# A nanobody against a GNAT family acetyltransferase

The surface covered by this nanobody lay on a GNAT family acetyltransferase from Lentilactobacillus kisonensis. It combined a helical patch of hydrophobic and polar side chains with the glycine-containing loop at the end of the chain.

Target sequence: MKAPAFKEFTNQLDTVTTDGFIFEWQVNDPRERIVGLLIDGKVVGLVKFSREFSSRYNRIESIEVMKEYQGQGYGAMLMAFVMMDSFSNDGFEGFVALTSKSDGTENFYLHLGAKQRTKQLMIFDTEASQYVVSKYLPNGGIFK

Starting nanobody: EVQLVESGGGLVQAGGSLRLSCVASGITVSTSYLAWYRQPPGNERDWVATIWRSTITYADSVKGRFTVSRDNAKNTLYLQMNSLEPEDTATYYCWDNFKQIWGQGTLVTVSS

Backbone model:
Amino acid sequence: MKAPAFKEFTNQLDTVTTDGFIFEWQVNDPRERIVGLLIDGKVVGLVKFSREFSSRYNRIESIEVMKEYQGQGYGAMLMAFVMMDSFSNDGFEGFVALTSKSDGTENFYLHLGAKQRTKQLMIFDTEASQYVVSKYLPNGGIFK
Amino acid sequence: EVQLVESGGGLVQAGGSLRLSCVASGITVSTSYLAWYRQPPGNERDWVATIWRSTITYADSVKGRFTVSRDNAKNTLYLQMNSLEPEDTATYYCWDNFKQIWGQGTLVTVSS
Repeated sequence: MKAPAFKEFTNQLDTVTTDGFIFEWQVNDPRERIVGLLIDGKVVGLVKFSREFSSRYNRIESIEVMKEYQGQGYGAMLMAFVMMDSFSNDGFEGFVALTSKSDGTENFYLHLGAKQRTKQLMIFDTEASQYVVSKYLPNGGIFK
Repeated sequence: EVQLVESGGGLVQAGGSLRLSCVASGITVSTSYLAWYRQPPGNERDWVATIWRSTITYADSVKGRFTVSRDNAKNTLYLQMNSLEPEDTATYYCWDNFKQIWGQGTLVTVSS
């Protein structure tokens, strides 16, 4: 089994974002990064996140998997990438936070082990992020 | 500076055993996300095993024959390879997933 490949598209969005993605992908804050998941050389999903060094966690702003690639665990792989990034920074300890809409997506995050702190705020703690990384990136990921 | 240095490769008869070492500097093996990969001649690198915290996972092709361990005092990762087969012939690499750093590799040749 090959490790999945990830690539940064923060400053290369016009090369990938016009086909198959519904969200308008752009960076609105210099701390934001956009990373894509590549399957057989094709970008099948994107995640936008930032590293919040003052509070030592990663915040996910947006995540999208192309419709024809949904239901194959690729969303969870993108989550796992952000969690691995959190583990790689001193003091972050795998913490990841996000805002979910009341449109059914919160069940996806709850199934992955998120805890709901408010109606809209969901948090993956260290143990939850370790589970997701171990399950969805068991052989790690290669960042290109 | 992060550095991974593999050793312990060599020529071994089928059915034999070898233990590979990966000595690390610039990282702490006990908290790092580390893996063994191998590259058979003329092929891509294949995942072999991963160790992270209390979790160890193996590729199906090596499960039951290979064992990953670490010695935190020596900051060293090990791969114990038993019941070696000719198809295990490859250059074996240590990989730090968080730092995205490869070692130089150590060649294992298994003769029939």

Residues are numbered sequentially along each chain, without an antibody numbering scheme. The target's helical patch included Met84, Phe87, Ser88, Gln130, Val133 and Ser134, and its terminal loop ran from Leu137 to Phe143. Each mutant was compared with the parent sequence, meaning the best design up to that point. All structures and effects on binding came from computation, not experiment.

## 1. W52F

Trp52, in the binder's CDR2, rested against the target's Phe87, Gln130 and Val133. Replacing it with phenylalanine was predicted to stabilize the complex, and the substitution was kept. The smaller ring held the same partners. Nearby, binder Arg53 reached Phe87, while binder Ser54 took over from it in hydrogen bonding to Gln130. A more compact aromatic group may have let the loop settle better.

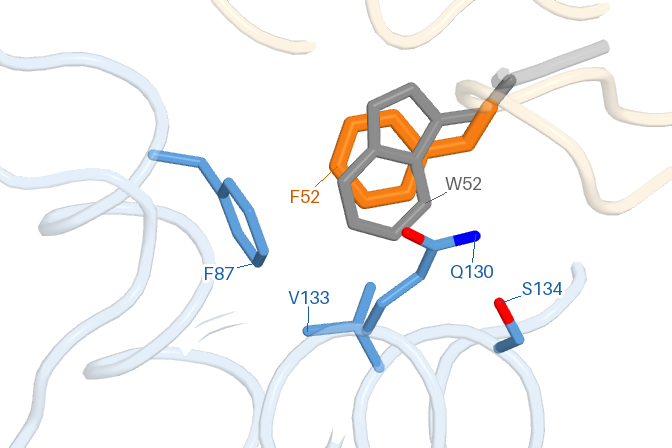
W52F, with the old side chain in gray, the new one in orange, and target Phe87, Gln130, Val133 and Ser134 in blue. Dashes in these pictures mark polar contacts in a single prediction; only those that persist from model to model count as bonds in the text.

## 2. T55I

The binder's Thr55 hydrogen bonded to target Gln130 and Ser134. Isoleucine was expected neither to help nor to hurt, so the parent sequence stayed. It touched both residues without those bonds, and binder Tyr33 gained a hydrogen bond to the target's Pro138 backbone. The gains and losses may have balanced.

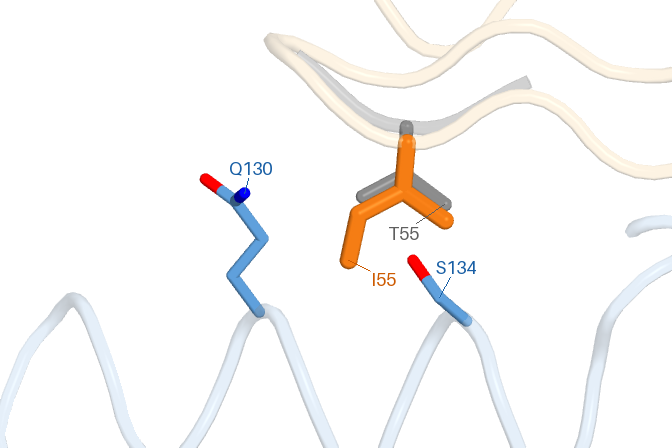
T55I beside target Gln130 and Ser134.

## 3. Y33E

Tyr33 in CDR1 lay against target Met84, Val133 and Gly140 and hydrogen bonded to the backbone of Leu137 and Gly140. Glutamate was predicted to destabilize the complex severely and was discarded. No reliable binding arrangement emerged. A charged group was probably a poor replacement for a ring among hydrophobic neighbors.

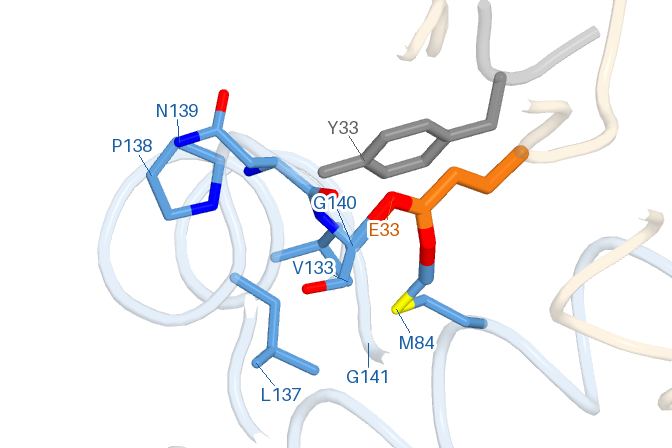
Y33E with target Met84, Val133 and the loop from Leu137 to Gly141.

## 4. Y33F+T50I

Binder Tyr33 bridged the target's helices and terminal loop, while binder Thr50 touched target Pro138 and hydrogen bonded to its backbone. Together, the substitutions were expected to hurt greatly, and neither was kept. The mutant could not be placed with confidence. Each change removed a hydroxyl, suggesting that bonds to the loop backbone mattered, although the effects could not be separated.

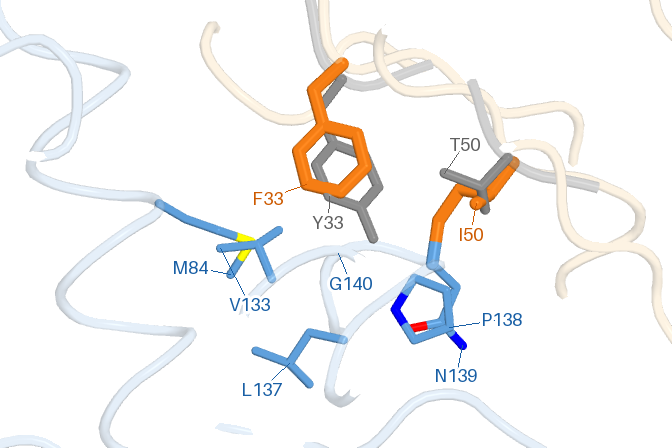
Y33F+T50I with target Met84, Val133 and Leu137 through Gly140.

## 5. Y33V+T55P

This mutant replaced binder Tyr33, which sat on target Met84, Val133 and Gly140, and binder Thr55, the partner of Gln130 and Ser134. A large destabilization was predicted, leaving the parent sequence in place. The modelled complex was too uncertain to interpret. Valine lacks tyrosine's reach and proline could have distorted CDR2, so either might have been responsible.

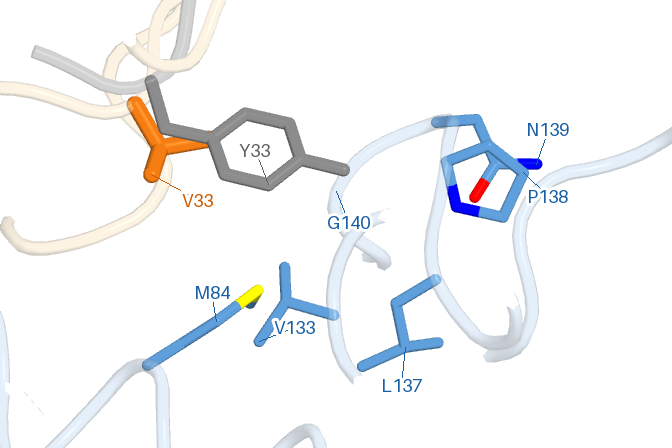
Y33V among target Met84, Val133 and Leu137 through Gly140.

## 6. S30R+T57N

Ser30 in CDR1 had no lasting contact with the target, and Thr57 in CDR2 leaned on target Pro138. The pair was expected to help, and both entered the parent sequence. Arg30 found no steady partner, Asn57 still touched Pro138, and binder Tyr33 gained a hydrogen bond to that proline's backbone. These modest changes did not reveal which substitution mattered.

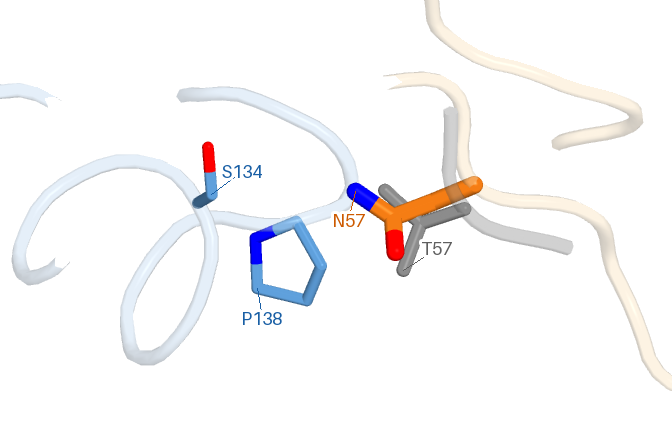
T57N next to target Ser134 and Pro138.

## 7. F52D

The ring of binder Phe52 covered target Phe87, Gln130 and Val133. With aspartate there, the complex was predicted to be much less stable, so phenylalanine stayed. No dependable structure resulted. A short carboxylate would probably cover this largely nonpolar patch poorly and be costly to remove from water.

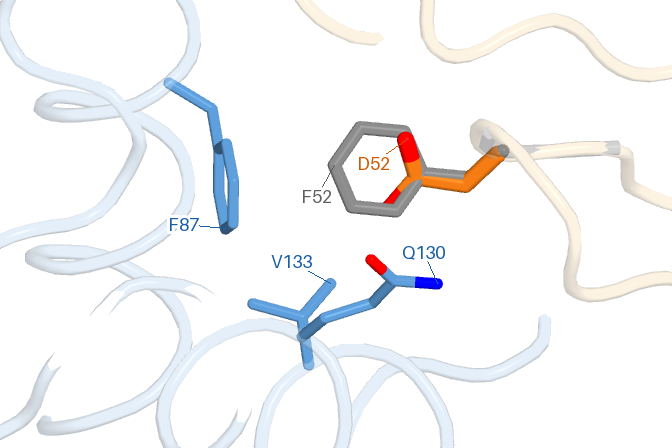
F52D, superimposed on the earlier design's pose, with target Phe87, Gln130 and Val133.

## 8. I56T

Ile56 in CDR2 made no persistent contact with the target. Threonine was predicted to stabilize the complex substantially and was carried forward. It likewise had no steady partner. Binder Thr55 traded its hydrogen bond to target Gln130 for simple packing, and binder Glu44 lost its salt bridge to target Lys2. These contacts did not explain the gain, although an effect on loop shape was possible.

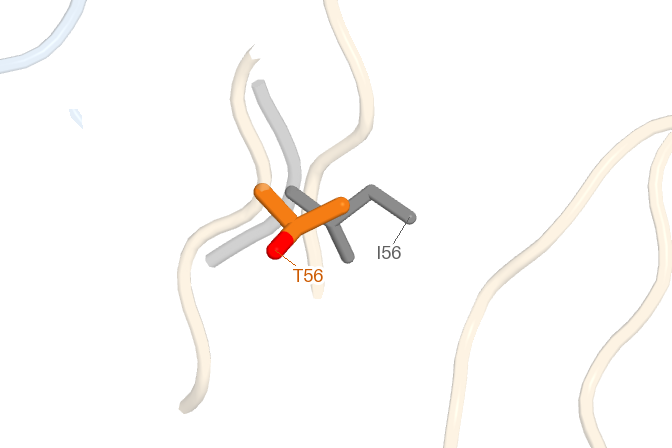
I56T, with no target residue near enough to be drawn.

## 9. N97Y+F98N

In CDR3, Asn97 touched target Met84 and Gly140 and hydrogen bonded to the Gly141 backbone, while Phe98 lay over target Met84, Phe87 and Ser88. This double substitution was expected to help, and the mutant became the parent sequence.

Tyr97 spread across target Met84, Leu137, Gly140, Gly141 and Phe143, whereas Asn98 only grazed the surface. Binder Phe52 also reached Met84, and binder Trp95 settled on Gly140 and Gly141. Glycines leave backbone exposed for flat rings to lie on, so shifting the aromatic group toward them may have improved the fit. Neither substitution was tested alone.

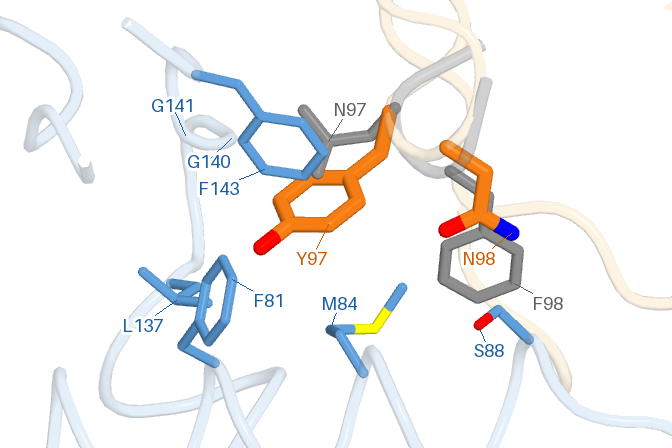
N97Y+F98N with target Phe81, Met84, Ser88, Leu137, Gly140, Gly141 and Phe143.

## 10. F52R+W95Y

Binder Phe52 now contacted target Met84, Phe87, Gln130 and Val133, and binder Trp95 covered the loop glycines. Changing both was predicted to destabilize the complex strongly, and the mutant was dropped. Its position on the target was unresolved. Placing charge on the hydrophobic patch was a plausible cause, though the smaller ring at position 95 could have contributed.

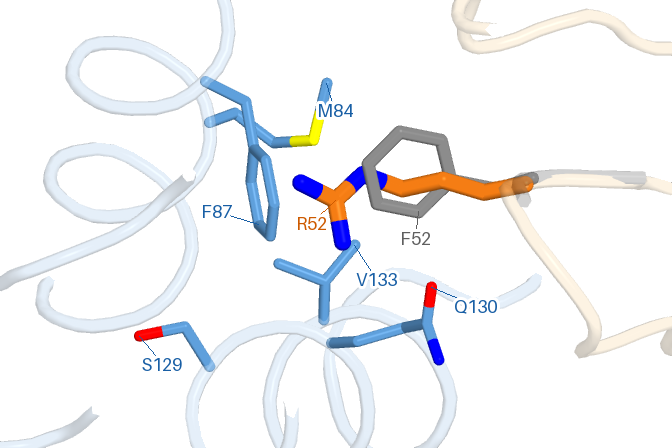
F52R, overlaid on the earlier design's pose, with target Met84, Phe87, Ser129, Gln130 and Val133.

## 11. S54D

Ser54 of the binder formed a hydrogen bond with target Gln130. Aspartate left predicted stability essentially unchanged and was not adopted. It made only faint contact with Gln130, which suggested that the serine's bond contributed little.

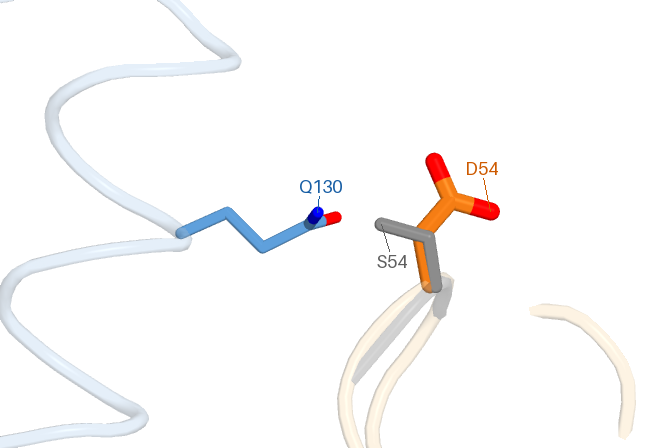
S54D near target Gln130.

## 12. F52L+N57G

Binder Phe52 occupied the helical patch. Binder Asn57 touched target Pro138 and, in the current parent sequence, also hydrogen bonded to the side chain and backbone of Ser134. The combination was expected to hurt badly and was set aside. No trustworthy binding geometry was found. Leucine lacks a flat ring, and glycine removes side-chain bonds while adding flexibility, so both may have played a part.

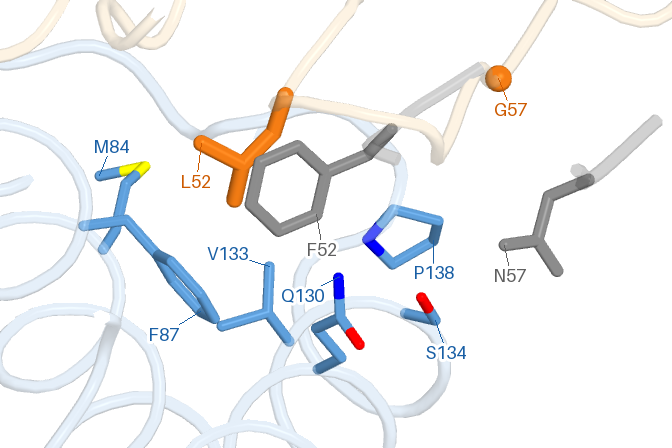
F52L+N57G with target Met84, Phe87, Gln130, Val133, Ser134 and Pro138.

## 13. N57M

Here binder Asn57, with its bonds to target Ser134 and its contact with Pro138, was changed alone. Methionine was predicted to destabilize the complex greatly, so asparagine remained. Met57 still touched Pro138 but lost the Ser134 bonds, while binder Trp47 gained a hydrogen bond to the Pro138 backbone. The site seemed to prefer a compact polar side chain, a description that also fitted the original threonine.

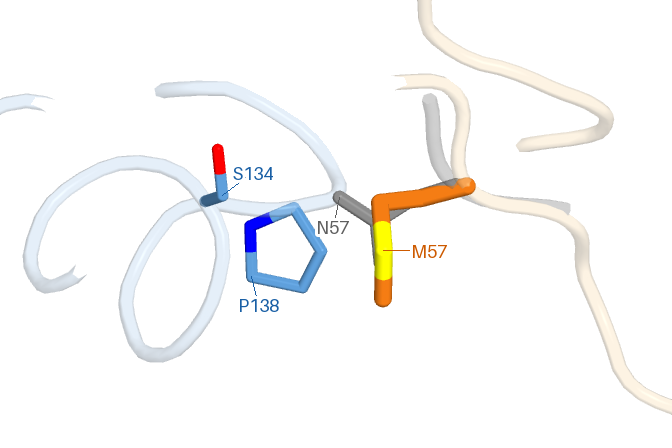
N57M beside target Ser134 and Pro138.

## 14. Y33Q

Binder Tyr33 rested on target Met84, Val133 and Gly140 and bonded to the backbone of Leu137, Pro138 and Gly140. Glutamine was expected to hurt severely and was rejected. The mutant had no well-defined placement. Since glutamine is neutral and can form hydrogen bonds, the position probably also depended on the ring's shape and reach.

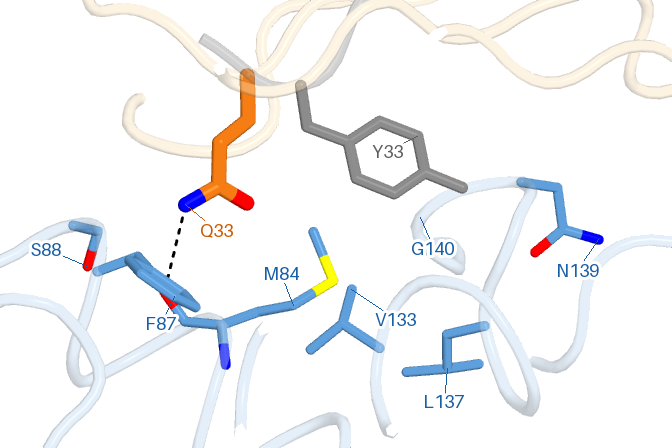
Y33Q with target Met84, Phe87, Ser88, Val133, Leu137, Asn139 and Gly140.

## 15. Y33G+R53K

Along with the bridging Tyr33, this mutant altered binder Arg53, which lay against target Phe87 and Gln130 and formed a salt bridge with Glu93. The prediction was a far less stable complex, and the parent sequence stood. New contacts could not be assigned reliably. Lysine preserves the charge whereas glycine removes the whole side chain, making Y33G the likelier cause, though it was not isolated.

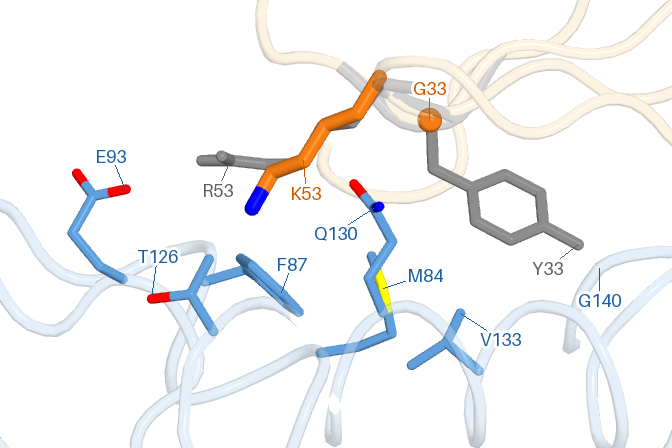
Y33G+R53K, placed on the earlier design's pose, with target residues including Met84, Phe87, Glu93, Gln130, Val133 and Gly140.

## 16. Y97R

The binder's Tyr97 spanned target Met84, Leu137, Gly140, Gly141 and Phe143. Arginine was predicted to destabilize the complex and was not retained. It kept Met84 and Gly140 and bonded to the latter's backbone, but lost the other partners. Binder Trp95 and Gln100 also let go of Gly141, and binder Phe52 of Gln130. A flexible, charged chain apparently could not replace the broad ring.

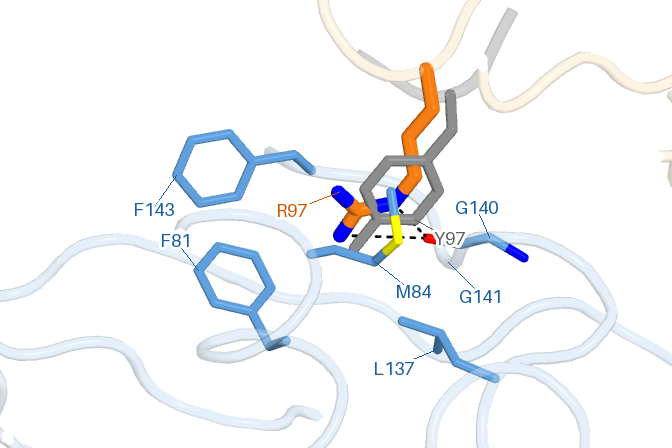
Y97R with target Phe81, Met84, Leu137, Gly140, Gly141 and Phe143.

## 17. T50V+Q100I

Binder Thr50 hydrogen bonded to the target backbone at Pro138. Binder Gln100 did so at Gly141 and Phe143, while also touching Ile142 and Phe143. Replacing both was expected to hurt greatly, and the parent sequence was unchanged. No convincing bound arrangement was obtained. Neither new side chain can form hydrogen bonds, which probably cost the binder its hold on the loop, but their separate shares were unknown.

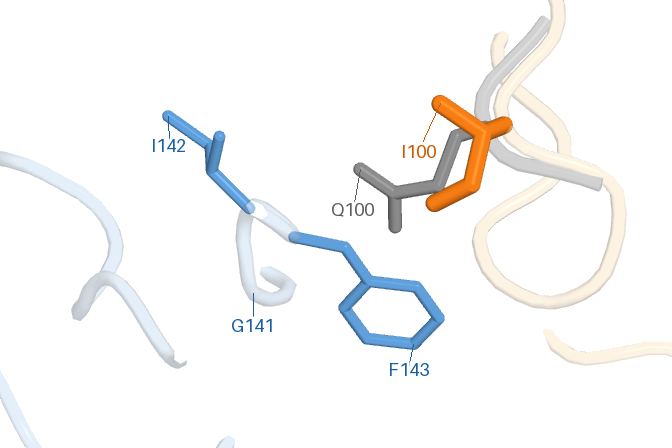
Q100I, superimposed on the earlier design's pose, with target Gly141, Ile142 and Phe143.

## The resulting design

The best design was mutant 9, which carried S30R+W52F+I56T+T57N+N97Y+F98N. Its interface was modelled with confidence, and its complex was predicted to be much more stable than that of the starting nanobody.

Final sequence: EVQLVESGGGLVQAGGSLRLSCVASGITVRTSYLAWYRQPPGNERDWVATIFRSTTNYADSVKGRFTVSRDNAKNTLYLQMNSLEPEDTATYYCWDYNKQIWGQGTLVTVSS

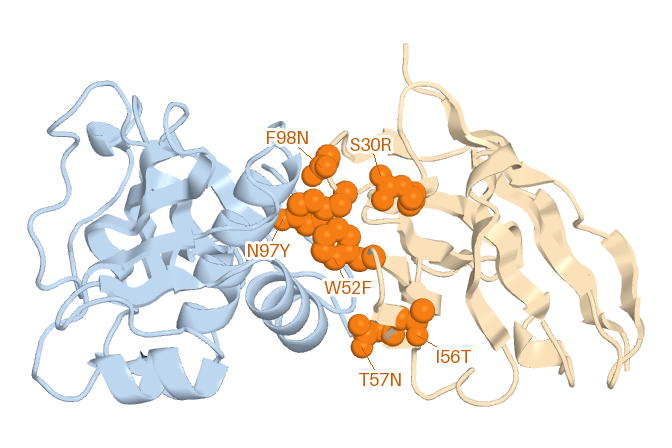
The whole final complex, with the target in pale blue, the binder in pale orange and the side chains that differ from the start as orange spheres.

## What this target wants from a binder

The predictions favored an aromatic core on the binder: Tyr33 linking the target's helices to its loop backbone, Phe52 on the patch around Phe87 and Val133, and Tyr97, alongside Trp95, over the loop glycines.

Around that core they favored neutral hydrogen-bonding side chains, most clearly binder Asn57 facing target Ser134. Binder Thr50 and Gln100 bonded to the loop backbone, but were changed only in double mutants. Binder positions 54 and 55 each tolerated a substitution, and threonine was strongly preferred to isoleucine at position 56 despite lacking a steady contact.

The predictions argued against replacing Tyr33, putting charge at positions 52 or 97, and exchanging the polar side chains at position 57, or at 50 and 100 together, for hydrophobic ones.